# Minibinder variants against a bacterial carrier domain-containing protein

The target was a carrier domain-containing protein from Bacteria.

Target sequence: MDIQEKIRKFLCEYFIVEQNLDNDASFLESGIVDSTGVLELVLFAEETFGIQVDDHDVIPDNFDSVNQLAAYIARKQREATSESVSIQEHAISC

Starting binder sequence: PTLAKRLLRLLRENPGSPRVRRTINDRWGEAWMEMREARRRAEAAGLTSPEAQAAVEEVFQAMFKEALAEIVEEVERIIEEERNN

Predicted complex (target, then binder):
Amino acid sequence: MDIQEKIRKFLCEYFIVEQNLDNDASFLESGIVDSTGVLELVLFAEETFGIQVDDHDVIPDNFDSVNQLAAYIARKQREATSESVSIQEHAISC
Amino acid sequence: PTLAKRLLRLLRENPGSPRVRRTINDRWGEAWMEMREARRRAEAAGLTSPEAQAAVEEVFQAMFKEALAEIVEEVERIIEEERNN
């Protein structure tokens, strides 16, 4: 199941979101997710995808639509994989 | 822990406080609207190059982190006030 599908499923379960939600539609402007709901999205992202969300990343550019959140999650997953590989390489060297 | 997760914890630990929820919604929503308006003004001014967009994003990140810190402090003050009633 891809990242966007998991996000849409969570929105449907938690926020009573219509099935036809545009992946680029603004969460805040459409009234689907309020400001406290964004905090729930942070927890969902960390728990579901195993990433760490930094405070400075909790901005509209990353959290205001399905596509923006999916892109952010994919970036953080890629960063986490790179850090894990780098750490493993250093441990082997030692 | 992150400020966002600290704020979520405060929200979840105080479910009977409409002041806590409204403070978060009002302050966070205000910060988001300010950031979106600032981005709109930057685009209207022609600041669309990759370097300009990176600079705008850096400003947004700093503003939002500051807003989060202020919201946490205000929420903690509200909780303390309600605890002393």
């Amino acid at each position: 199941m891809d990242i966007q599908e998991k996000i849409r499923k969570f929105l449907c379960e938690y926020f009573i979101v219509e099935q036809n939600l545009d992946n680029d539609a603004s969460f805040l402007e459409s009234g689907i997710v309020d400001s406290t709901g964004v905090l729930e999205l942070v927890l969902f992202a960390e728990e579901t995808f195993g990433i760490q969300v930094d405070d400075h990343d909790v901005i509209p550019d990353n959290f205001d639509s399905v596509n923006q959140l999916a892109a952010y999650i994919a970036r953080k997953q890629r960063e986490a994989t790179s850090e894990s590989v780098s750490i493993q390489e250093h441990a082997i060297s030692c | 822990p992150t400020l966002a997760k600290r704020l979520l914890r405060l929200l979840r630990e105080n479910p009977g406080s409409p002041r806590v929820r409204r403070t978060i919604n009002d302050r966070w929503g205000e910060a988001w609207m300010e950031m979106r308006e600032a981005r709109r003004r930057a685009e209207a001014a022609g600041l669309t190059s990759p370097e300009a967009q990176a600079a705008v994003e850096e400003v947004f990140q700093a503003m939002f982190k500051e807003a989060l810190a202020e919201i946490v402090e205000e929420v903690e003050r509200i909780i303390e006030e309600e605890r002393n009633n």

All structures and binding effects described here were computed, not measured.

Step 1. Met35Leu was predicted to be tolerated, with binding about level with the starting design. In the binder's second helix, Met35 had rested against target Ile59, whereas leucine only grazed target Pro60. Binder Leu7 and Leu68 also lost their packing, while binder Gln61 gained a hydrogen bond to the backbone of target His56. The starting design remained the running best.

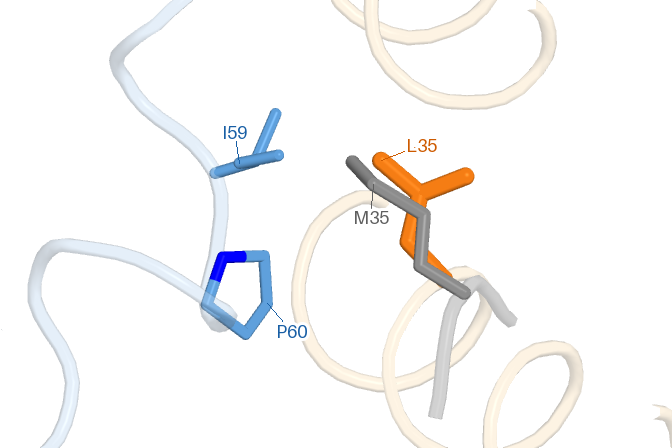
Met35Leu beside target Ile59 and Pro60, with the old side chain in gray, the new one in orange and target residues in blue. The close-ups each come from a single predicted structure, whose polar contacts are dashed; the description keeps to bonds found in a majority of the models.

Step 2. Arg36Phe left predicted binding essentially unchanged. The arginine, in the second helix, had lain against target Glu29 and Pro60 and formed a salt bridge with Glu29. Phenylalanine kept both neighbors and reached target Leu28 as well, but could not form the bridge. The added nonpolar contact may have offset the lost charge pair. The change was not kept.

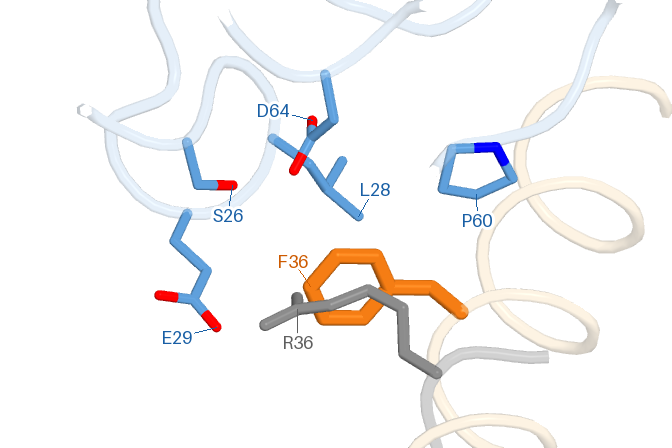
Arg36Phe with target Leu28, Glu29, Pro60 and Asp64.

Step 3. Leu3Tyr was predicted to be neutral. At the start of the first helix, leucine had packed against target Asp55 and hydrogen-bonded to it through the binder backbone. Tyrosine gave up the packing but preserved the bond, which suggested that the main chain mattered more here than the side chain. The running best kept Leu3.

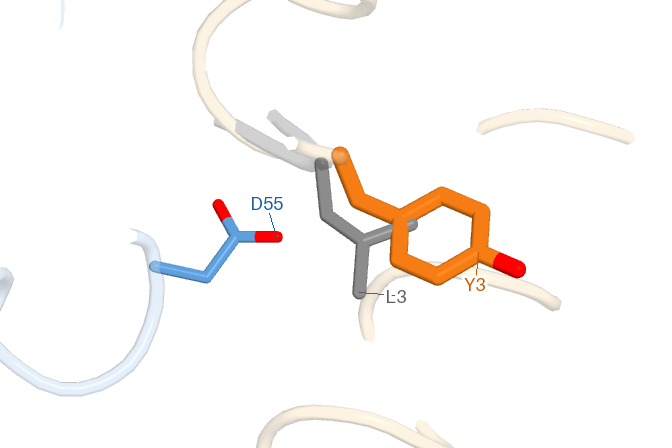
Leu3Tyr next to target Asp55.

Step 4. With Phe64Ala, predicted binding was stronger. The phenylalanine in the third helix had pressed against target Val58 and Ile59, which alanine scarcely reached. Elsewhere, binder Trp32 gained contact with target Val58, binder Phe60 met target Ile59, and binder Trp28 hydrogen-bonded to the backbone of target Ser35, although some other contacts lapsed. Removing the bulky ring may have let its neighbors settle more favorably. This variant became the running best.

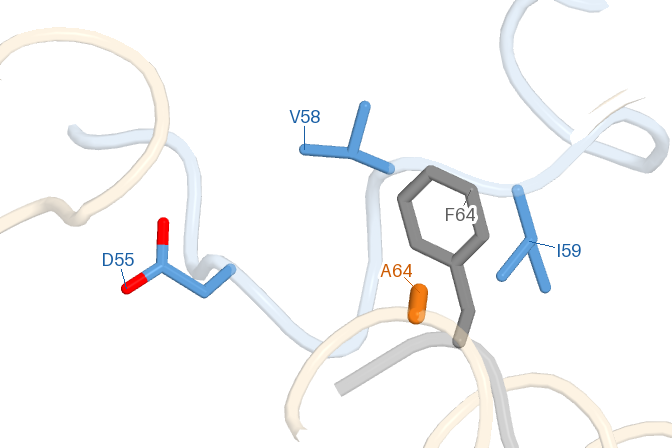
Phe64Ala with target Asp55, Val58 and Ile59.

Step 5. Thr2Met/Phe60Gln was predicted to improve binding. Near the binder's N-terminus, threonine had packed against target Asp55, which methionine only brushed. In the third helix, glutamine retained the phenylalanine's contact with target Ile59 and added a hydrogen bond to target Asp61, while the adjacent binder Gln61 also came against Ile59. Because the changes arrived together, neither could be credited alone. Both were carried forward.

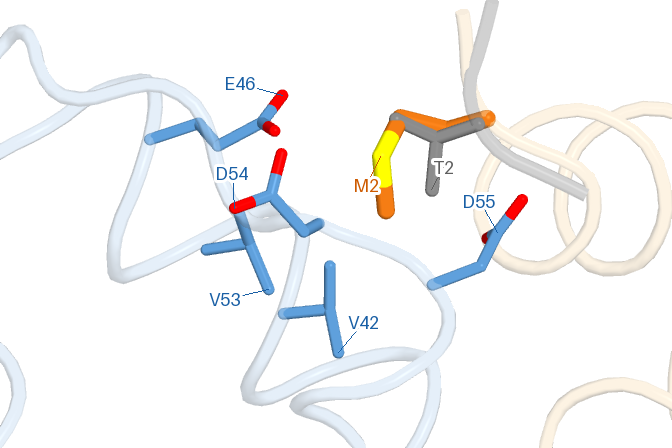
Thr2Met near target Glu46, Asp54 and Asp55.

Step 6. Met35Leu, now made in the updated running best, was again predicted to be tolerated. This time leucine covered target Ile59 and Pro60 just as methionine had, so either medium-sized hydrophobic side chain appeared to suit that patch. Around target Thr36, packing from binder Leu11 and Ile24 gave way to a hydrogen bond from binder Asn25. Met35 stayed.

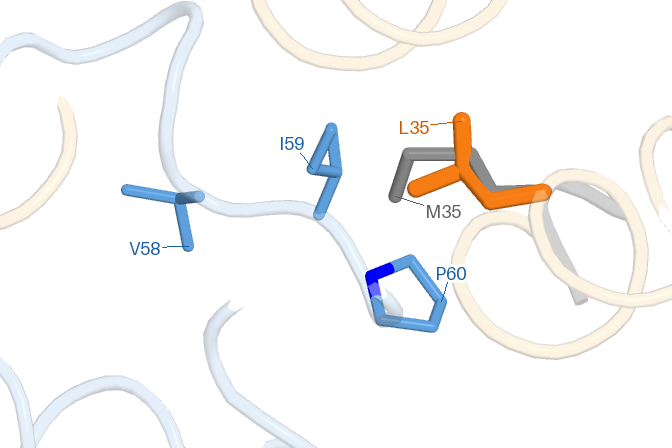
Met35Leu with target Val58, Ile59 and Pro60.

Step 7. Ala4Glu/Leu68Asn was predicted to impair binding. The backbone of binder Ala4 had hydrogen-bonded to target Asp55; glutamate lost that bond and lay against the nonpolar target residues Leu39 and Val58. In the third helix, asparagine did not maintain the leucine's packing against Asp55, and binder Leu3 also let go of that aspartate. Both the lost grip on Asp55 and a charge in hydrophobic surroundings were plausible causes. The pair was dropped.

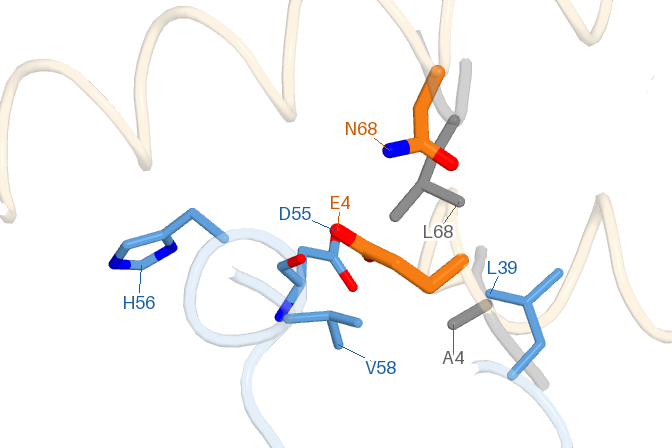
Ala4Glu/Leu68Asn with target Leu39, Asp55, His56 and Val58.

Step 8. Trp28Ile made little difference to predicted binding. In the second helix, tryptophan had contacted target Ser35, Leu39 and Val58 and hydrogen-bonded to the Ser35 backbone. Isoleucine kept only the packing against Ser35 and Leu39, while binder Asn25 picked up a bond to that backbone. A smaller hydrophobic residue therefore seemed sufficient, but the running best retained Trp28.

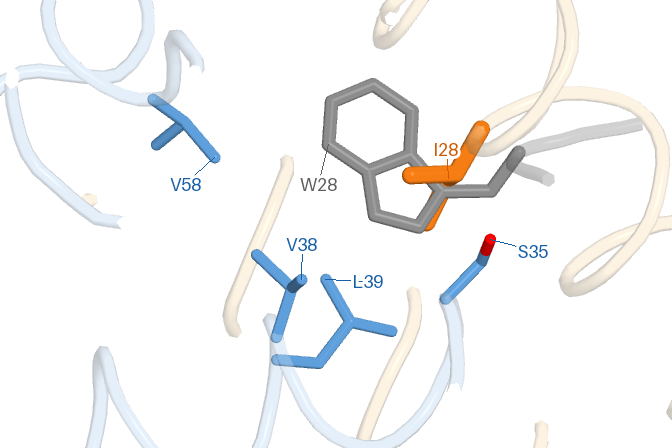
Trp28Ile among target Ser35, Val38, Leu39 and Val58.

Step 9. Arg36Met was predicted to be advantageous. In the running best, arginine had formed salt bridges with target Glu29 and Asp64. Methionine gave these up and packed against target Leu28, Pro60 and Asp64, and the backbone of binder Gly29 gained a hydrogen bond to target Ser35. Since phenylalanine had been neutral in step 2, hydrophobicity alone was an unlikely explanation; methionine's flexibility or the intervening changes may have mattered. Met36 joined the running best.

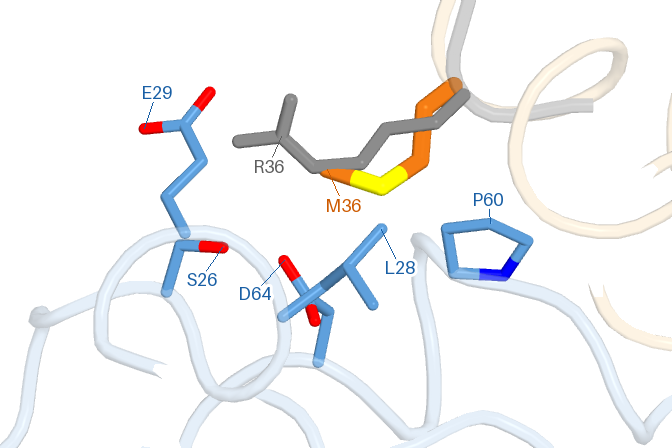
Arg36Met with target Leu28, Glu29, Pro60 and Asp64.

Step 10. Met2Ser/Gln60Ile left predicted binding about where it was. Serine hydrogen-bonded to target Asp55, which methionine had hardly touched. Isoleucine held the glutamine's contact with target Ile59 but lost its hydrogen bond to target Asp61. The effects may have canceled, or both may have been small. Neither change was adopted.

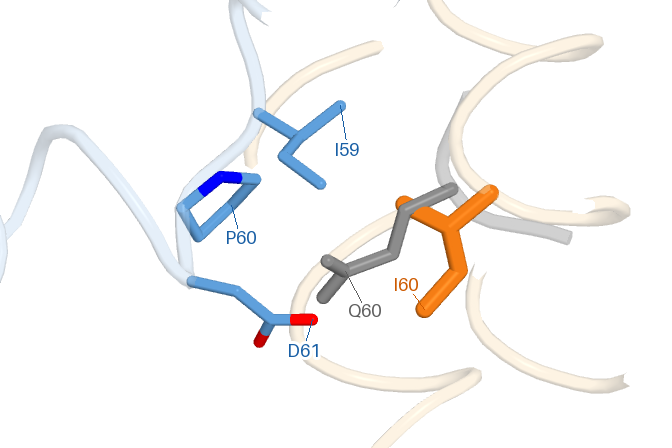
Gln60Ile beside target Ile59, Pro60 and Asp61.

Step 11. Lys65Val was predicted to be tolerated, without benefit. The lysine in the third helix had made no lasting contact with the target, whereas valine lay against target Asp55 and His56. A small hydrophobic group probably gained little from touching these polar residues. The running best was unchanged.

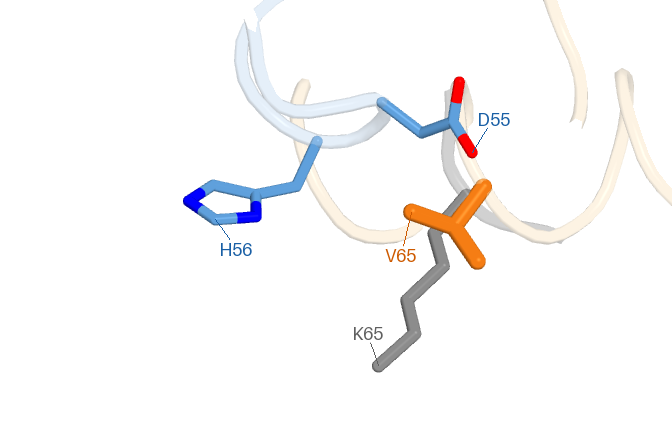
Lys65Val with target Asp55 and His56.

Step 12. Predicted binding was far weaker with Met35Glu. Methionine had covered target Ile59 and Pro60, but glutamate touched only Pro60, and binder Trp28 and Gly29 lost their hydrogen bonds to target Ser35. Leucine had lost the Ile59 contact in step 1 without penalty, so charge was the likelier cause. A carboxylate would be costly to strip of water on this nonpolar patch, and nearby acidic residues of the target could repel it. The change was rejected.

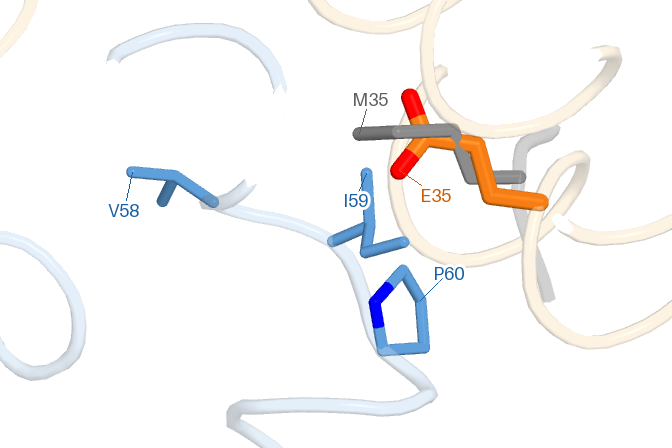
Met35Glu with target Val58, Ile59 and Pro60.

Step 13. Leu8His/Trp28Tyr was predicted to be severely damaging. In the first helix, histidine kept the leucine's contacts with target Leu39, Glu40 and Leu43 and added a hydrogen bond to Glu40. Tyrosine lost the tryptophan's contact with target Val58 and its bond to target Ser35, but so had the tolerated isoleucine. These contacts did not explain the size of the drop. Placing polar groups against target Leu39 may have been costly, though the share of each change was unknown. Both were discarded.

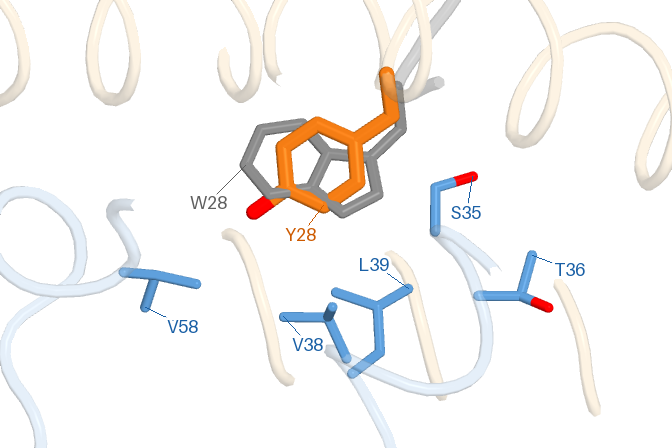
Trp28Tyr among target Ser35, Val38, Leu39 and Val58.

Step 14. Gln60Ile on its own had no appreciable effect on predicted binding. As in step 10, isoleucine stayed against target Ile59 and gave up the hydrogen bond to target Asp61. That bond thus appeared dispensable, which cautioned against using it to explain the gain in step 5. Gln60 remained in the running best.

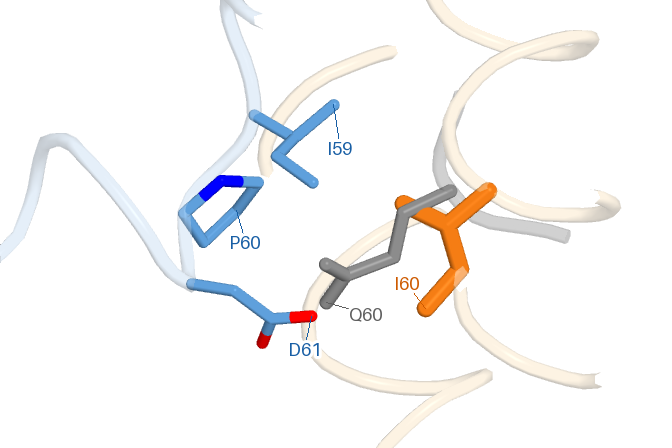
Gln60Ile with target Ile59, Pro60 and Asp61.

Step 15. Leu8Phe/Met35Leu made predicted binding weaker. Phenylalanine met the same target residues as Leu8 had, namely Leu39, Glu40 and Leu43, while binder Lys5 shifted its packing from target Glu46 to Leu43. Binder Leu35 touched target Pro60 but no longer Ile59. Met35Leu alone had been tolerated in earlier backgrounds, so suspicion fell on the larger ring at position 8, although a combined effect remained possible. The pair was not kept.

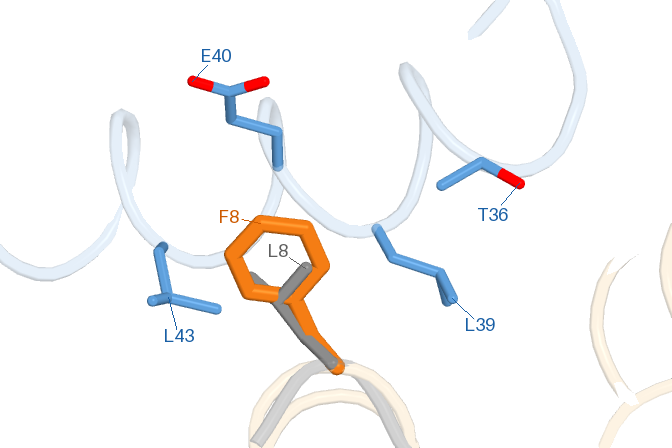
Leu8Phe beside target Thr36, Leu39, Glu40 and Leu43.

Step 16. Gly29His/Trp32Tyr was predicted to be damaging. In the second helix, Trp32 had spanned target Val38, Val58, Ile59, Pro60 and Phe63. Tyrosine kept Val38 and Pro60 but exchanged the rest for target Leu28 and Ser35. Histidine lost the glycine's backbone hydrogen bond to Ser35 and only skimmed that residue. Poorer filling of the hydrophobic pocket, added bulk where the helix ran close to the target, or both could have been responsible. The running best stood.

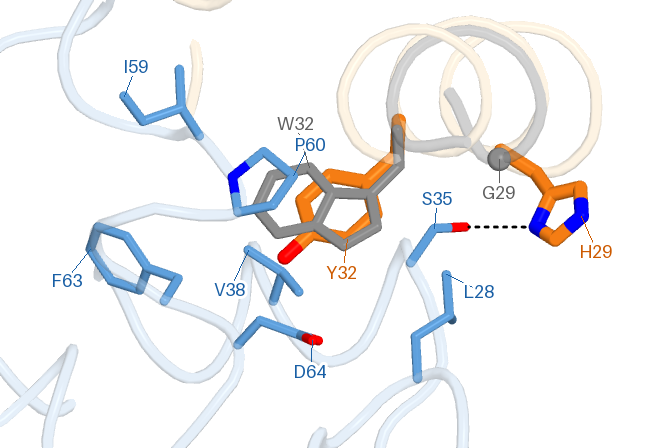
Gly29His/Trp32Tyr with target Leu28, Ser35, Val38, Ile59, Pro60 and Phe63.

Step 17. Trp28His was predicted to impair binding. Histidine preserved the hydrogen bond to the backbone of target Ser35 and touched target Val38, but lost target Leu39 and Val58. Isoleucine in step 8 had lost the bond and kept Leu39 at no predicted cost. Together these variants suggested that hydrophobic contact with Leu39 was worth more than the hydrogen bond. Trp28 was retained.

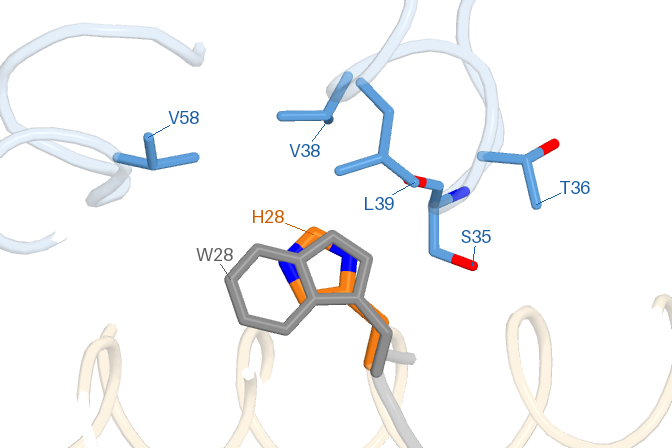
Trp28His among target Ser35, Val38, Leu39 and Val58.

Step 18. After Leu11Thr/Gln61Thr, predicted binding was weaker. In the first helix, Leu11 had lightly touched target Thr36, and threonine made no persistent contact. In the third helix, Gln61 had hydrogen-bonded to target His56 and Asp57 and packed against His56 and Ile59; the shorter threonine kept only the His56 packing. Lost reach at binder position 61 was a reasonable explanation, but a contribution from position 11 could not be excluded. Neither change went forward.

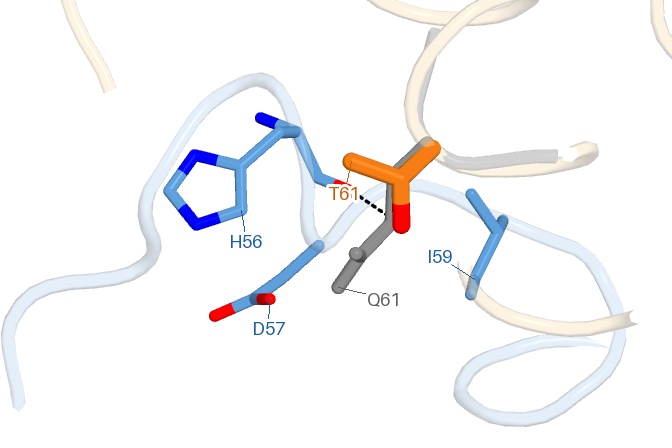
Gln61Thr with target His56, Asp57 and Ile59.

Step 19. Met35Trp/Gln61Asp was predicted to impair binding greatly. Binder Met35 had covered target Ile59 and Pro60, and binder Gln61 had bonded to target His56 and Asp57. The variant could not be placed reliably on the target, so there were no new contacts to interpret. On chemical grounds, tryptophan may have been too large, and aspartate may have been repelled by target Asp57. The pair was set aside.

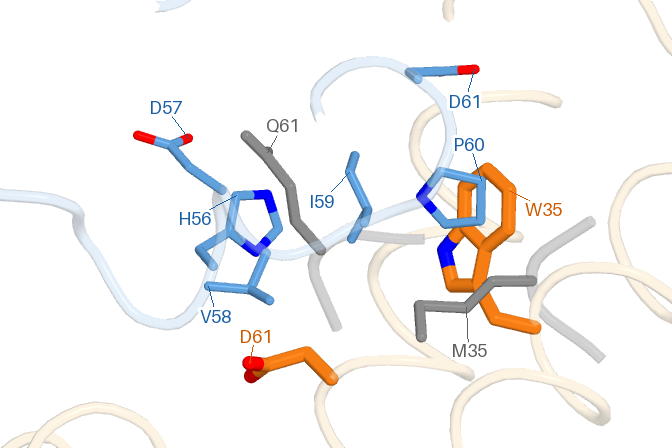
Met35Trp/Gln61Asp with the target stretch from His56 to Asp61.

The best design overall was the running best from step 9, which carried Thr2Met/Arg36Met/Phe60Gln/Phe64Ala. Its predicted binding was far stronger than that of the starting design, and its interface was modelled with confidence.

Final binder sequence: PMLAKRLLRLLRENPGSPRVRRTINDRWGEAWMEMMEARRRAEAAGLTSPEAQAAVEEVQQAMAKEALAEIVEEVERIIEEERNN

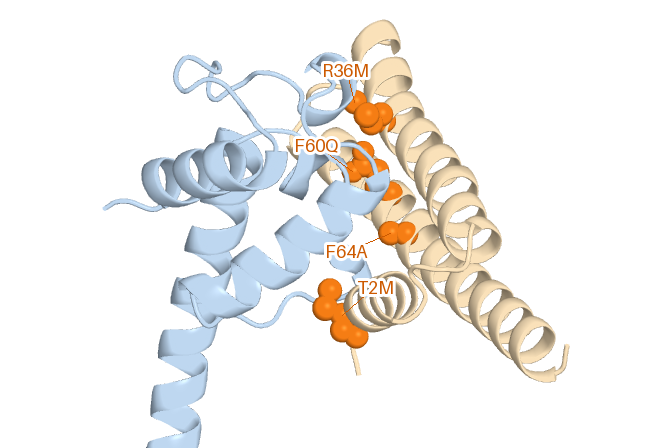
The final complex, with the target in pale blue, the binder in pale orange and side chains that differ from the start as orange spheres.

Against this target, the predictions favored a hydrophobic face on the binder's second helix. Binder Trp32 occupied the pocket formed by target Val38, Val58, Ile59, Pro60 and Phe63, while tryptophan or isoleucine at position 28 covered target Leu39. Methionine or leucine suited position 35, beside target Ile59 and Pro60. At position 36, methionine was preferred to arginine despite the acidic target residues nearby.

Around that core, the favored binder had Leu8 against target Leu39 and Leu43, and backbone hydrogen bonds from Leu3 and Ala4 to target Asp55 and from Gly29 to target Ser35. Its Leu68 lay against target Asp55, and its Gln61 reached target His56 and Asp57. Alanine was preferred to phenylalanine at binder position 64, while positions 2, 3, 60 and 65 allowed some variety. Salt bridges joined binder Lys5 to target Glu46 and binder Arg39 to target Asp61, but their worth was not tested.

The predictions most directly disfavored a negative charge at binder position 35 and histidine at position 28. With less certainty, because the changes came in pairs, they also argued against rings at position 8, acidic residues at 4 or 61, a shorter side chain at 61, polar residues at 11 or 68, added bulk at 29 or 35, and tyrosine at 28 or 32.